The target is the mercuric ion-binding protein of Komagataeibacter.

Target sequence: MAATGLQQVEGIENMETLTINIGGMTCDGCASKVVHALESVEGVSMVQVSLEKGKATVTYDGRYTNVDDLFAAVDDAGFDAGY

Starting antibody Fv, numbered sequentially along each chain: VH: EVQLVESGGGLVQPGGSLRLSCAASGFPFAAFYMNWVRQAPGKGLEWVGEIKNKADGYTTHYAESVKGRFTISRDDSKNSLYLQMNSLKTEDTAVYYCARRMKVTIDGESFITSLDPWGQGTTVTVSS VL: DIVMTQTPLSLSVTPGQPASISCKSSQSLLAPFGRTLFNWVLQKPGQSPQRLIYEADVRSSGVPDRFSGSGSGTDFTLKISRVEAEDVGVYYCMQYLGLITFGQGTKLEIK

Here is the predicted structure of the unmutated complex.
């Protein structure tokens, strides 16, 4: 079901950055698991994890993925994703 | 879906030149590191070289066996990777694959992921 | 360069039976944050290589759970719990800690 009218967001400028708060990420192995989950999402081009701050910053292309998919990937890896 | 499609292979005499291309689609090509890997007939896999992304200066690295003869370049506006091969030798006969890698960072430490996916390959034959 | 040594170089397996392939690196492949920069790659007959296992023990998307990777440091193992006909091909280990290098390959055949 294509959006009617306008998705005026141009496809060529769909590189976006999302910062995700990661609950339960308290160890080196946990940070690595979060990286594995996010790097596996189609459209992701960079993953930056701060174990100290409990955050992940993801650069992605909105043509191929979205915030819900990124949150789901973290959740499926066993961690709590949030804003 | 992610696709990498190589082209430009063919038959060339020793000492000749050839330029291979790899057309990328389905991912934000400009952000990734790109690699060439080759496979001689009946042999194993051999890494040829890598080009980094713009943020990391488009820096290139080559296997010793091709250094000085091969040049990797990319055109991010065309989602394309290139391999310029000069002074070709019979030992360069192979199927040439392109493949990608991603940069990830944990607390300031950078890691480059493994090769995934690989293209379908293009065949280069260097023969008199 | 980091040398990767596979054993065996050839393996003939009855369908339904397990298979095991070993790979040794000339130096440790451990990296910070518990990462191990080691891969298994499968090349099926007439096809391009595809990533099977990355970071020593993580299955790539779409890889059946009968494939498993293990090992740390310098010693790595790929296991197939029940070999199927579609598993035939050449299995390569590779490292990506330094300049990428591959093992010699292990050809898996059905007997």
């Amino acid at each position: 079901m294509a959006a009617t009218g306008l998705q005026q967001v141009e496809g060529i400028e769909n590189m976006e950055t999302l910062t995700i708060n990661i609950g339960g990420m308290t160890c080196d192995g946990c940070a690595s698991k979060v990286v594995h989950a996010l790097e596996s999402v189609e459209g992701v081009s960079m993953v930056q994890v701060s174990l100290e701050k409990g955050k992940a910053t993801v650069t992605y292309d909105g043509r191929y993925t979205n915030v819900d998919d990124l949150f789901a990937a973290v959740d499926d890896a066993g961690f709590d994703a949030g804003y | 879906e992610v696709q990498l499609v190589e082209s430009g292979g063919g038959l060339v005499q020793p000492g000749g030149s050839l330029r291979l291309s790899c057309a990328a689609s389905g991912f934000p090509f400009a952000a990734f590191y790109m690699n060439w890997v080759r496979q001689a007939p009946g042999k194993g896999l051999e890494w040829v070289g890598e080009i980094k992304n713009k943020a990391d200066g488009y820096t290139t690295h080559y296997a010793e066996s091709v250094k000085g003869r091969f040049t990797i370049s990319r055109d991010d506006s065309k989602n394309s990777l290139y391999l310029q091969m000069n002074s070709l030798k019979t030992e360069d006969t192979a199927v040439y694959y392109c493949a990608r890698r991603m940069k990830v960072t944990i607390d300031g430490e950078s890691f480059i992921t493994s090769l995934d996916p690989w293209g379908q390959g293009t065949t280069v034959t260097v023969s008199s | 360069d980091i040398v990767m040594t596979q054993t065996p170089l050839s393996l003939s397996v009855t369908p339904g039976q397990p298979a095991s392939i070993s790979c040794k690196s000339s130096q440790s492949l451990l990296a910070p944050f518990g990462r191990t920069l080691f891969n298994w790659v499968l090349q099926k007959p007439g096809q391009s290589p595809q990533r099977l296992i990355y970071e020593a023990d993580v299955r790539s998307s779409g890889v059946p759970d009968r494939f498993s990777g293990s090992g740390s440091g310098t010693d790595f193992t790929l296991k197939i719990s029940r070999v199927e006909a579609e598993d035939v091909g050449v299995y390569y280990c590779m490292q990506y800690l330094g300049l990428i290098t591959f093992g010699q390959g292990t050809k898996l055949e059905i007997k």

All structures and binding changes here are computed, not measured, and reflect how a structure prediction model rates each variant's interface.

## Variant 1

Problem: VH P28, in CDR-H1, rests against target M15 and S45. Would P to A at this position loosen the predicted grip?

Solution: No, it tightens, and this variant becomes the reference, the design to beat. Alanine touches target I12 and M15. Removing the proline ring may let the loop settle more comfortably.

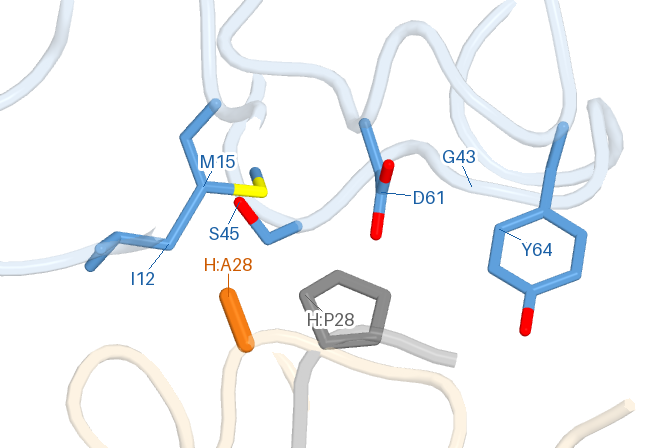
P (gray) to A (orange) at VH position 28, with target residues including I12, M15 and S45 in blue. Throughout, dashed lines are the polar contacts of just the one model drawn; the text follows the consensus of the predictions, so the two can differ.

## Variant 2

Problem: VH I106, in CDR-H3, sits against A31 and V35 on the target helix. Does I to W at position 106 give a stronger predicted binder than the reference?

Solution: No, a far weaker one, with no reliable pose. Tryptophan is probably too bulky for this space.

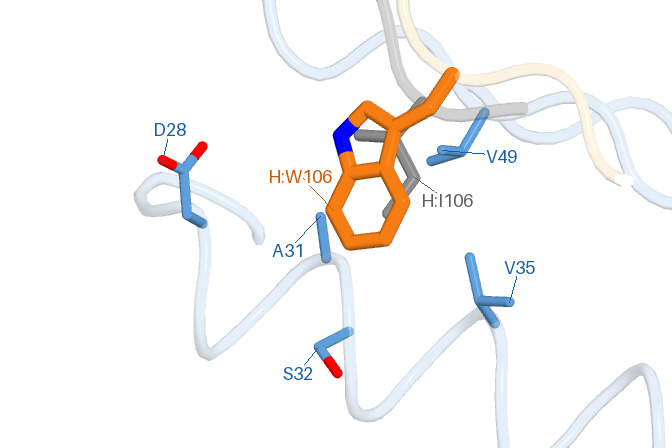
I to W at VH position 106, with target A31, V35 and V49.

## Variant 3

Problem: VH K103 only grazes target M46 and V47. Would dropping K to T at position 103 from the panel mean missing a better binder?

Solution: No, predicted binding declines. Threonine grazes the same residues, but VH V104 loses contact with target V47, so the branched side chain may disturb the loop.

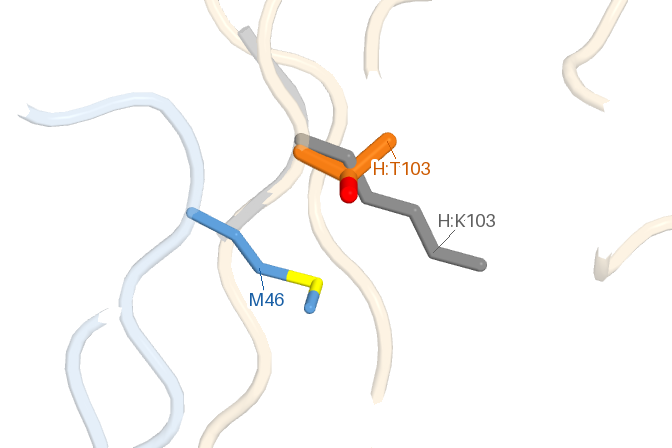
K to T at VH position 103, with target M46.

## Variant 4

Problem: VL G34, in CDR-L1, makes no lasting target contact. Would G to E at position 34 loosen the grip?

Solution: No, the modelled grip tightens, making this the reference. Glutamate reaches target D28 and G29, and VH I106 gains target V49. The added packing apparently outweighs having two acids close together.

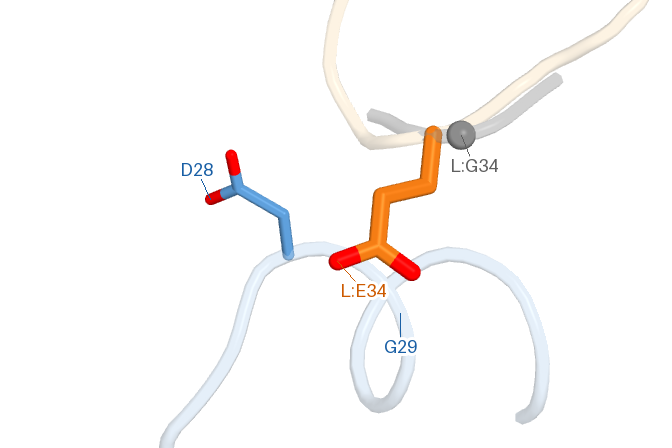
G to E at VL position 34, with target D28 and G29.

## Variant 5

Problem: VL R35 brushes target S32, V35 and H36. Does R to V at position 35 strengthen binding?

Solution: No, it is predicted to weaken. Valine skims only target S32 and is probably too short. Like charges also approach each other: VH D107 and target E52, and VL E55 and target E39.

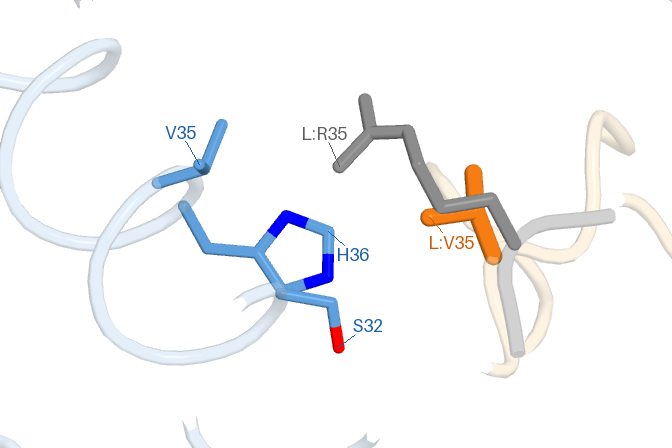
R to V at VL position 35, with target S32, V35 and H36.

## Variant 6

Problem: VH A31 lightly touches target S45. Would skipping A to R at position 31 mean missing a better binder?

Solution: No, computed binding declines. Arginine lies more fully against target S45, so the contacts do not explain the loss.

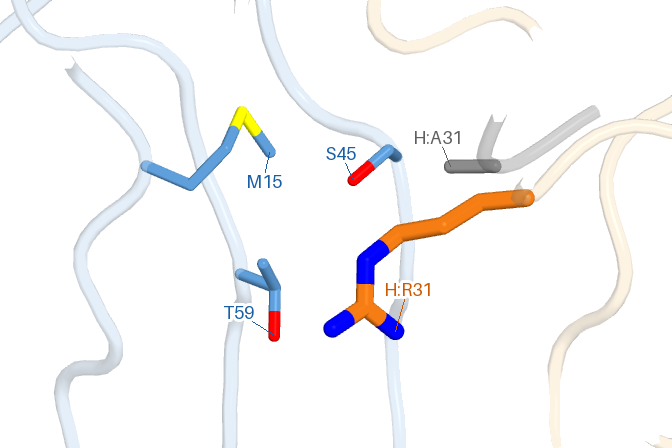
A to R at VH position 31, with target M15, S45 and T59.

## Variant 7

Problem: VH M102 contacts target E39, V44, S45 and M46, while VL R35 brushes the helix. Would M to I at VH position 102, with R to K at VL position 35, loosen the grip?

Solution: Yes, the predicted grip loosens greatly. Isoleucine keeps only target S45, whereas lysine retains arginine's light contacts. Losing methionine's reach is the likelier cause, though neither substitution is isolated.

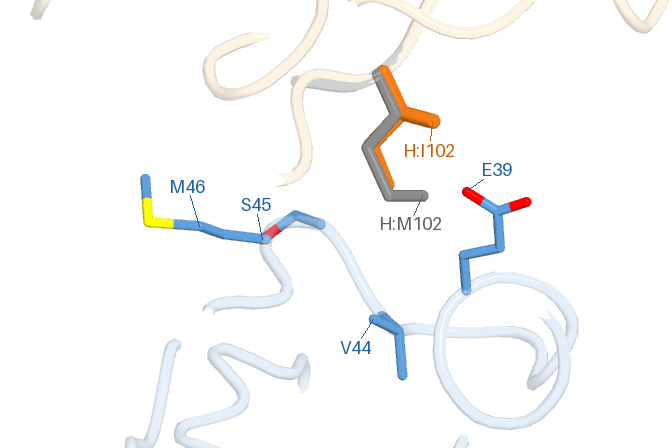
M to I at VH position 102, with target E39, V44, S45 and M46.

## Variant 8

Problem: This variant combines I to L at VH position 106, D to Y at VH position 107 and E to L at VL position 55. The isoleucine touches target A31, V35 and V49, the aspartate hydrogen-bonds to target V49, S50 and L51, and the glutamate meets target H36. Is predicted binding stronger?

Solution: No, far weaker, and the model finds no dependable pose. Disrupting CDR-H3's fit along the target strand could explain this, but no single substitution can be blamed.

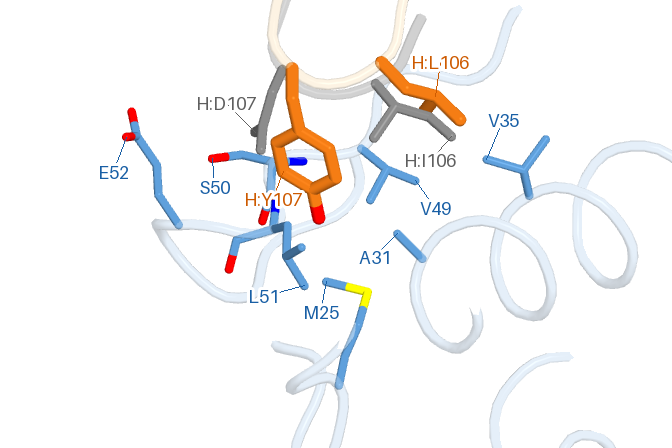
I to L at VH position 106 and D to Y at 107, overlaid on the reference pose, with target V35, V49, S50 and L51.

## Variant 9

Problem: VL receives P to S at position 32, F to Y at 33 and E to G at 34. The proline has no stable contact, the phenylalanine meets target D28 and S32, and the glutamate meets target D28 and G29. Would omitting this variant mean missing a better binder?

Solution: No, it is predicted to bind about the same, so the reference stands. Tyrosine preserves the contacts, while serine and glycine make none. Opposing effects may cancel.

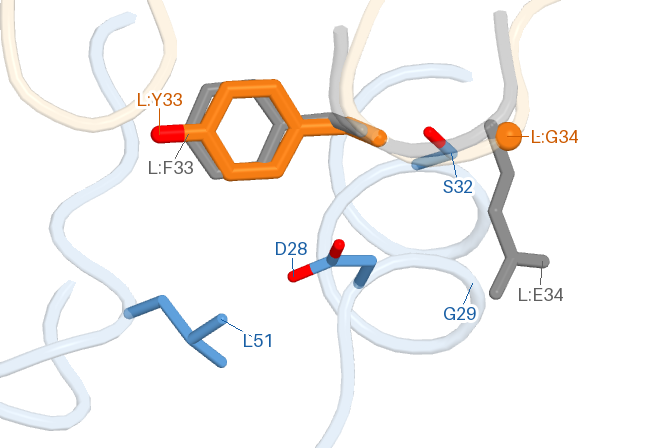
F to Y at VL position 33 and E to G at 34, with target D28, G29 and S32.

## Variant 10

Problem: Take M to F at VH position 102, F to R at VL position 33 and E to N at VL position 55. The methionine spans target E39 and V44 to M46, the phenylalanine meets target D28 and S32, and the glutamate meets target H36. Would the grip loosen?

Solution: Yes, the predicted grip loosens sharply, leaving no trustworthy pose. Three contact points change together, so the cause is unresolved.

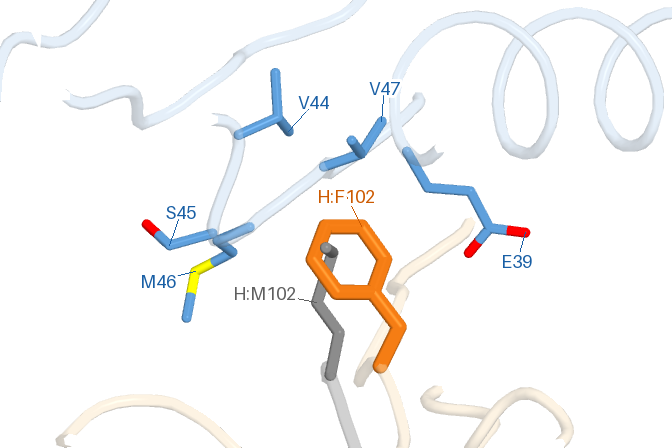
M to F at VH position 102, with target E39, V44, S45 and M46.

## Variant 11

Problem: Consider T to R at VH position 105, E to D at VL position 34 and E to G at VL position 55. The threonine pairs its backbone with target V47 and V49 and touches Q48. VL E34 contacts target D28 and G29, and VL E55 contacts target H36. Is this a stronger binder?

Solution: No, it is modelled as weaker. Arginine keeps threonine's contacts, but aspartate sits near the like charge of target D28, glycine scarcely reaches target H36, and VH I106 loses target V49. Any of these may contribute.

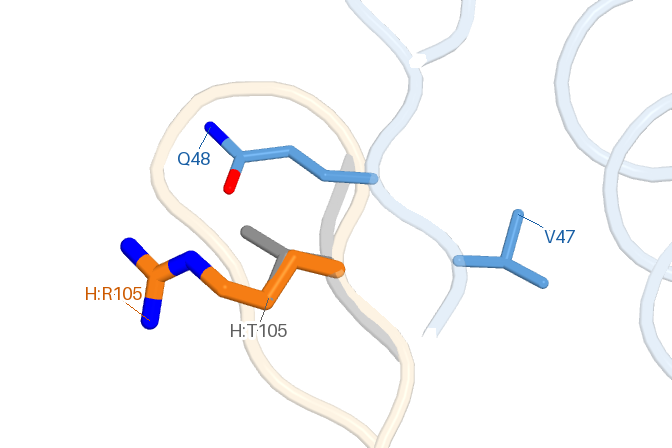
T to R at VH position 105, with target V47 and Q48.

## Variant 12

Problem: VL F33 and E34 together cover target D28, G29 and S32. Would passing over F to Y at position 33 with E to G at 34 mean missing a better binder?

Solution: No, predicted binding declines. Tyrosine keeps its predecessor's contacts, glycine loses glutamate's, and VL Y54 loses its hydrogen bond to target S40. Variant 9 differs only by serine at VL position 32, suggesting that serine compensates indirectly.

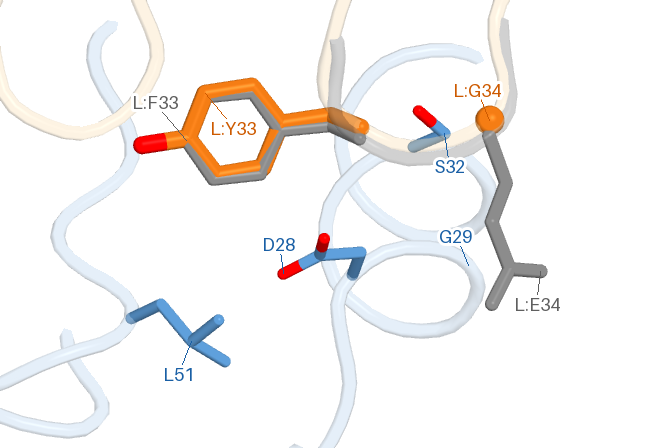
F to Y at VL position 33 and E to G at 34, with target D28, G29, S32 and L51.

## Variant 13

Problem: VL R35 skims the target helix, and VL L37 has no regular contact. Would R to M at position 35 with L to K at 37 loosen the grip?

Solution: No, the computed grip tightens, and both substitutions enter the reference. Methionine settles against target S32 and V35, while lysine stays out of contact. Three contacts lapse: VH T105 with target Q48, VL E34 with target D28, and VL Y54 with target S40. A long nonpolar chain plausibly suits the helix's valine, though lysine may also help.

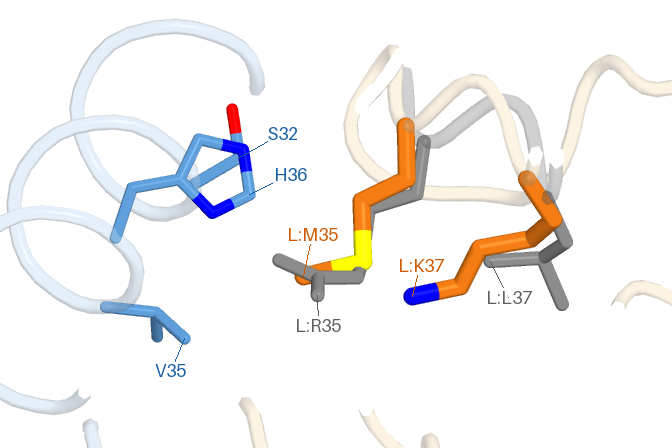
R to M at VL position 35 and L to K at 37, with target S32, V35 and H36.

## Variant 14

Problem: This variant has A to M at VH position 31, L to F at VH position 115 and P to S at VL position 32. Of the old residues, only alanine reaches the target, faintly at S45. Is it a stronger binder than the reference?

Solution: Yes, it is predicted to be stronger, and all three carry forward. Methionine lies on target S45 and M46, while the other two make no lasting contact. VL F33 gains target L51, and VL M35 gains target H36. Both direct packing and loop adjustment may contribute.

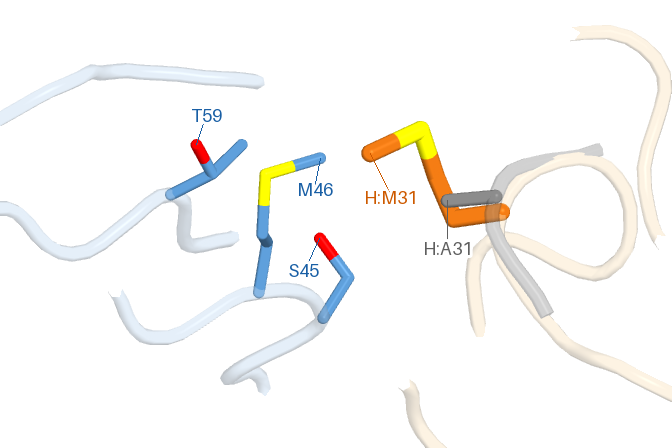
A to M at VH position 31, with target S45, M46 and T59.

## Variant 15

Problem: VH G26 grazes target Y64, and VH T105 pairs with the backbone of target V47 and V49. Would dropping G to R at position 26 with T to V at 105 mean missing a better binder?

Solution: No, expected binding is about the same, and neither is kept. Arginine leans on target Y64, and valine keeps the pairing while adding target Q48. These extra contacts seem to bring little.

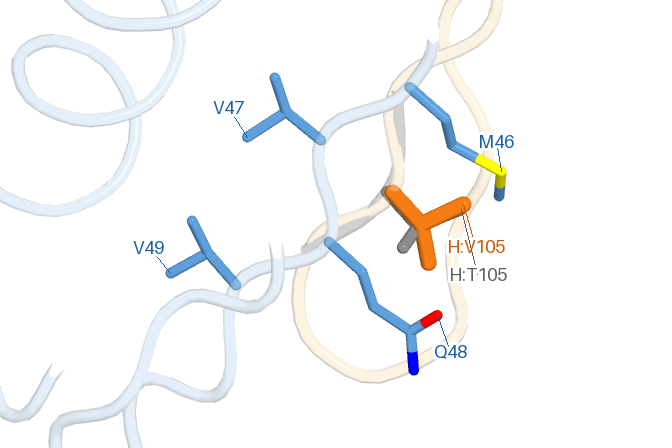
T to V at VH position 105, with target V47, Q48 and V49.

## Variant 16

Problem: VL F33 touches target D28 and L51, and its backbone hydrogen-bonds to target S32. Would F to L at position 33 loosen the grip?

Solution: Yes, the modelled grip loosens greatly. Leucine keeps target D28 and S32 but loses L51. VH I106 loses target V49 and VL M35 loses target V35, although VH T105 regains target Q48. An aromatic ring may brace the surrounding interface.

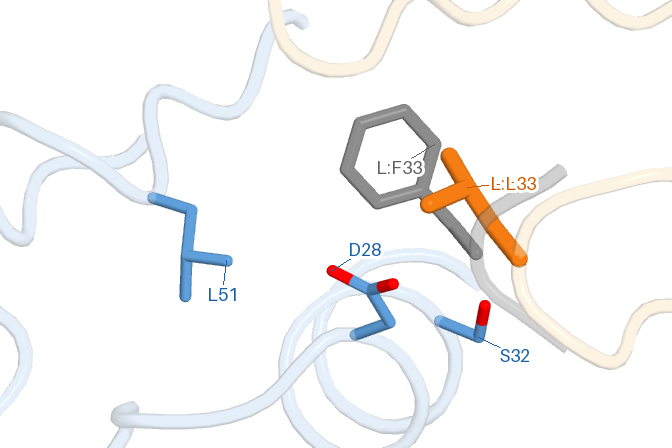
F to L at VL position 33, with target D28, S32 and L51.

## Variant 17

Problem: VH T105 holds target V47 and V49 through its backbone. Does T to I at position 105 make a stronger predicted binder?

Solution: No, a roughly equivalent one, so threonine stays. Isoleucine keeps the pairing and adds target M46 and Q48, while VL contacts with target H36, E39 and L51 thin out. The backbone probably matters more here than the side chain.

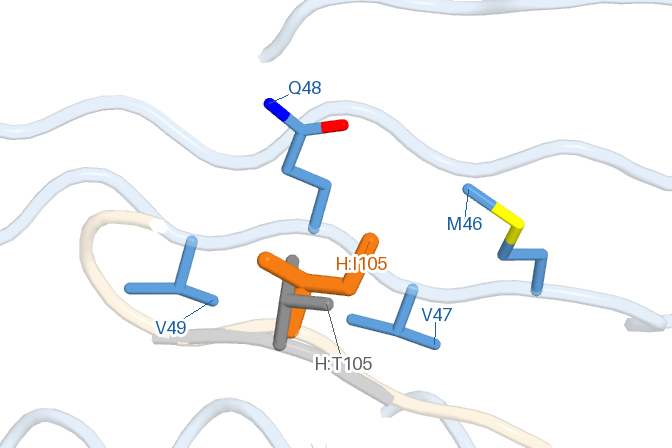
T to I at VH position 105, with target M46, V47, Q48 and V49.

## Variant 18

Problem: VL F33 engages target D28, S32 and L51. Would leaving out F to Y at position 33, on its own, mean missing a better binder?

Solution: No, predicted binding is about the same, and the reference stands. Tyrosine loses only target L51, while VH D107 gains a hydrogen bond to target S50. Since leucine also loses that contact, the ring itself seems to be what counts.

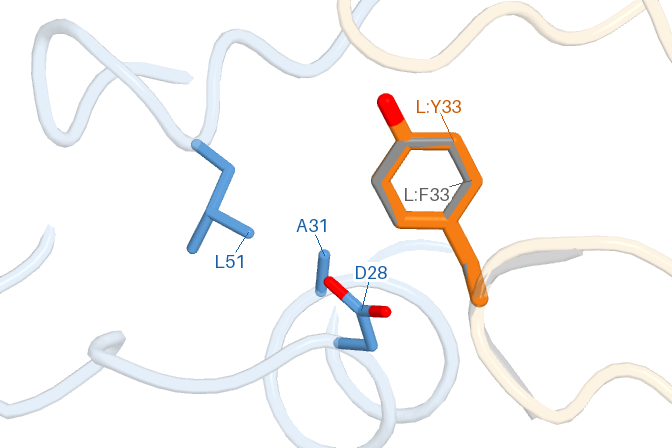
F to Y at VL position 33, with target D28, A31 and L51.

## What the target wants

Variant 14 is the best overall, predicted to bind far better than the start. In VH it carries P to A at position 28, A to M at 31 and L to F at 115. In VL it carries P to S at position 32, G to E at 34, R to M at 35 and L to K at 37.

Final sequence: VH: EVQLVESGGGLVQPGGSLRLSCAASGFAFAMFYMNWVRQAPGKGLEWVGEIKNKADGYTTHYAESVKGRFTISRDDSKNSLYLQMNSLKTEDTAVYYCARRMKVTIDGESFITSFDPWGQGTTVTVSS VL: DIVMTQTPLSLSVTPGQPASISCKSSQSLLASFEMTKFNWVLQKPGQSPQRLIYEADVRSSGVPDRFSGSGSGTDFTLKISRVEAEDVGVYYCMQYLGLITFGQGTKLEIK

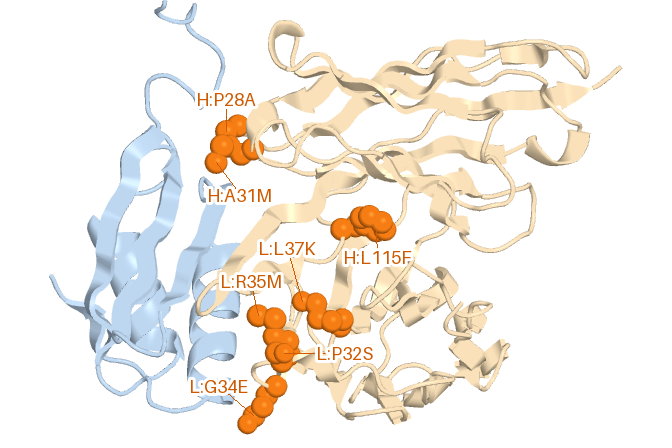
The final complex, with the target pale blue, the binder pale orange and side chains that differ from the start as orange spheres.

The predictions favor a CDR-H3 that pairs with the target strand at V47 and V49 through the backbone of VH T105 and D107. Threonine, valine and isoleucine all serve at VH position 105. Around this pairing, nonpolar VH M102, V104 and I106 cover the target's helix and strand. CDR-H1 does well with alanine at position 28 and, in combination, methionine at 31.

Along the target helix, the predictions favor an aromatic ring at VL position 33, glutamate at 34 and methionine at 35, the last tested only with lysine at 37. VL Y54 and E55 cover target H36.

They disfavor tryptophan at VH position 106, arginine at VH 31, threonine at VH 103, leucine at VL 33 and valine at VL 35. Every variant replacing VH M102, VH D107 or VL E55 also loses predicted binding, though always alongside other substitutions.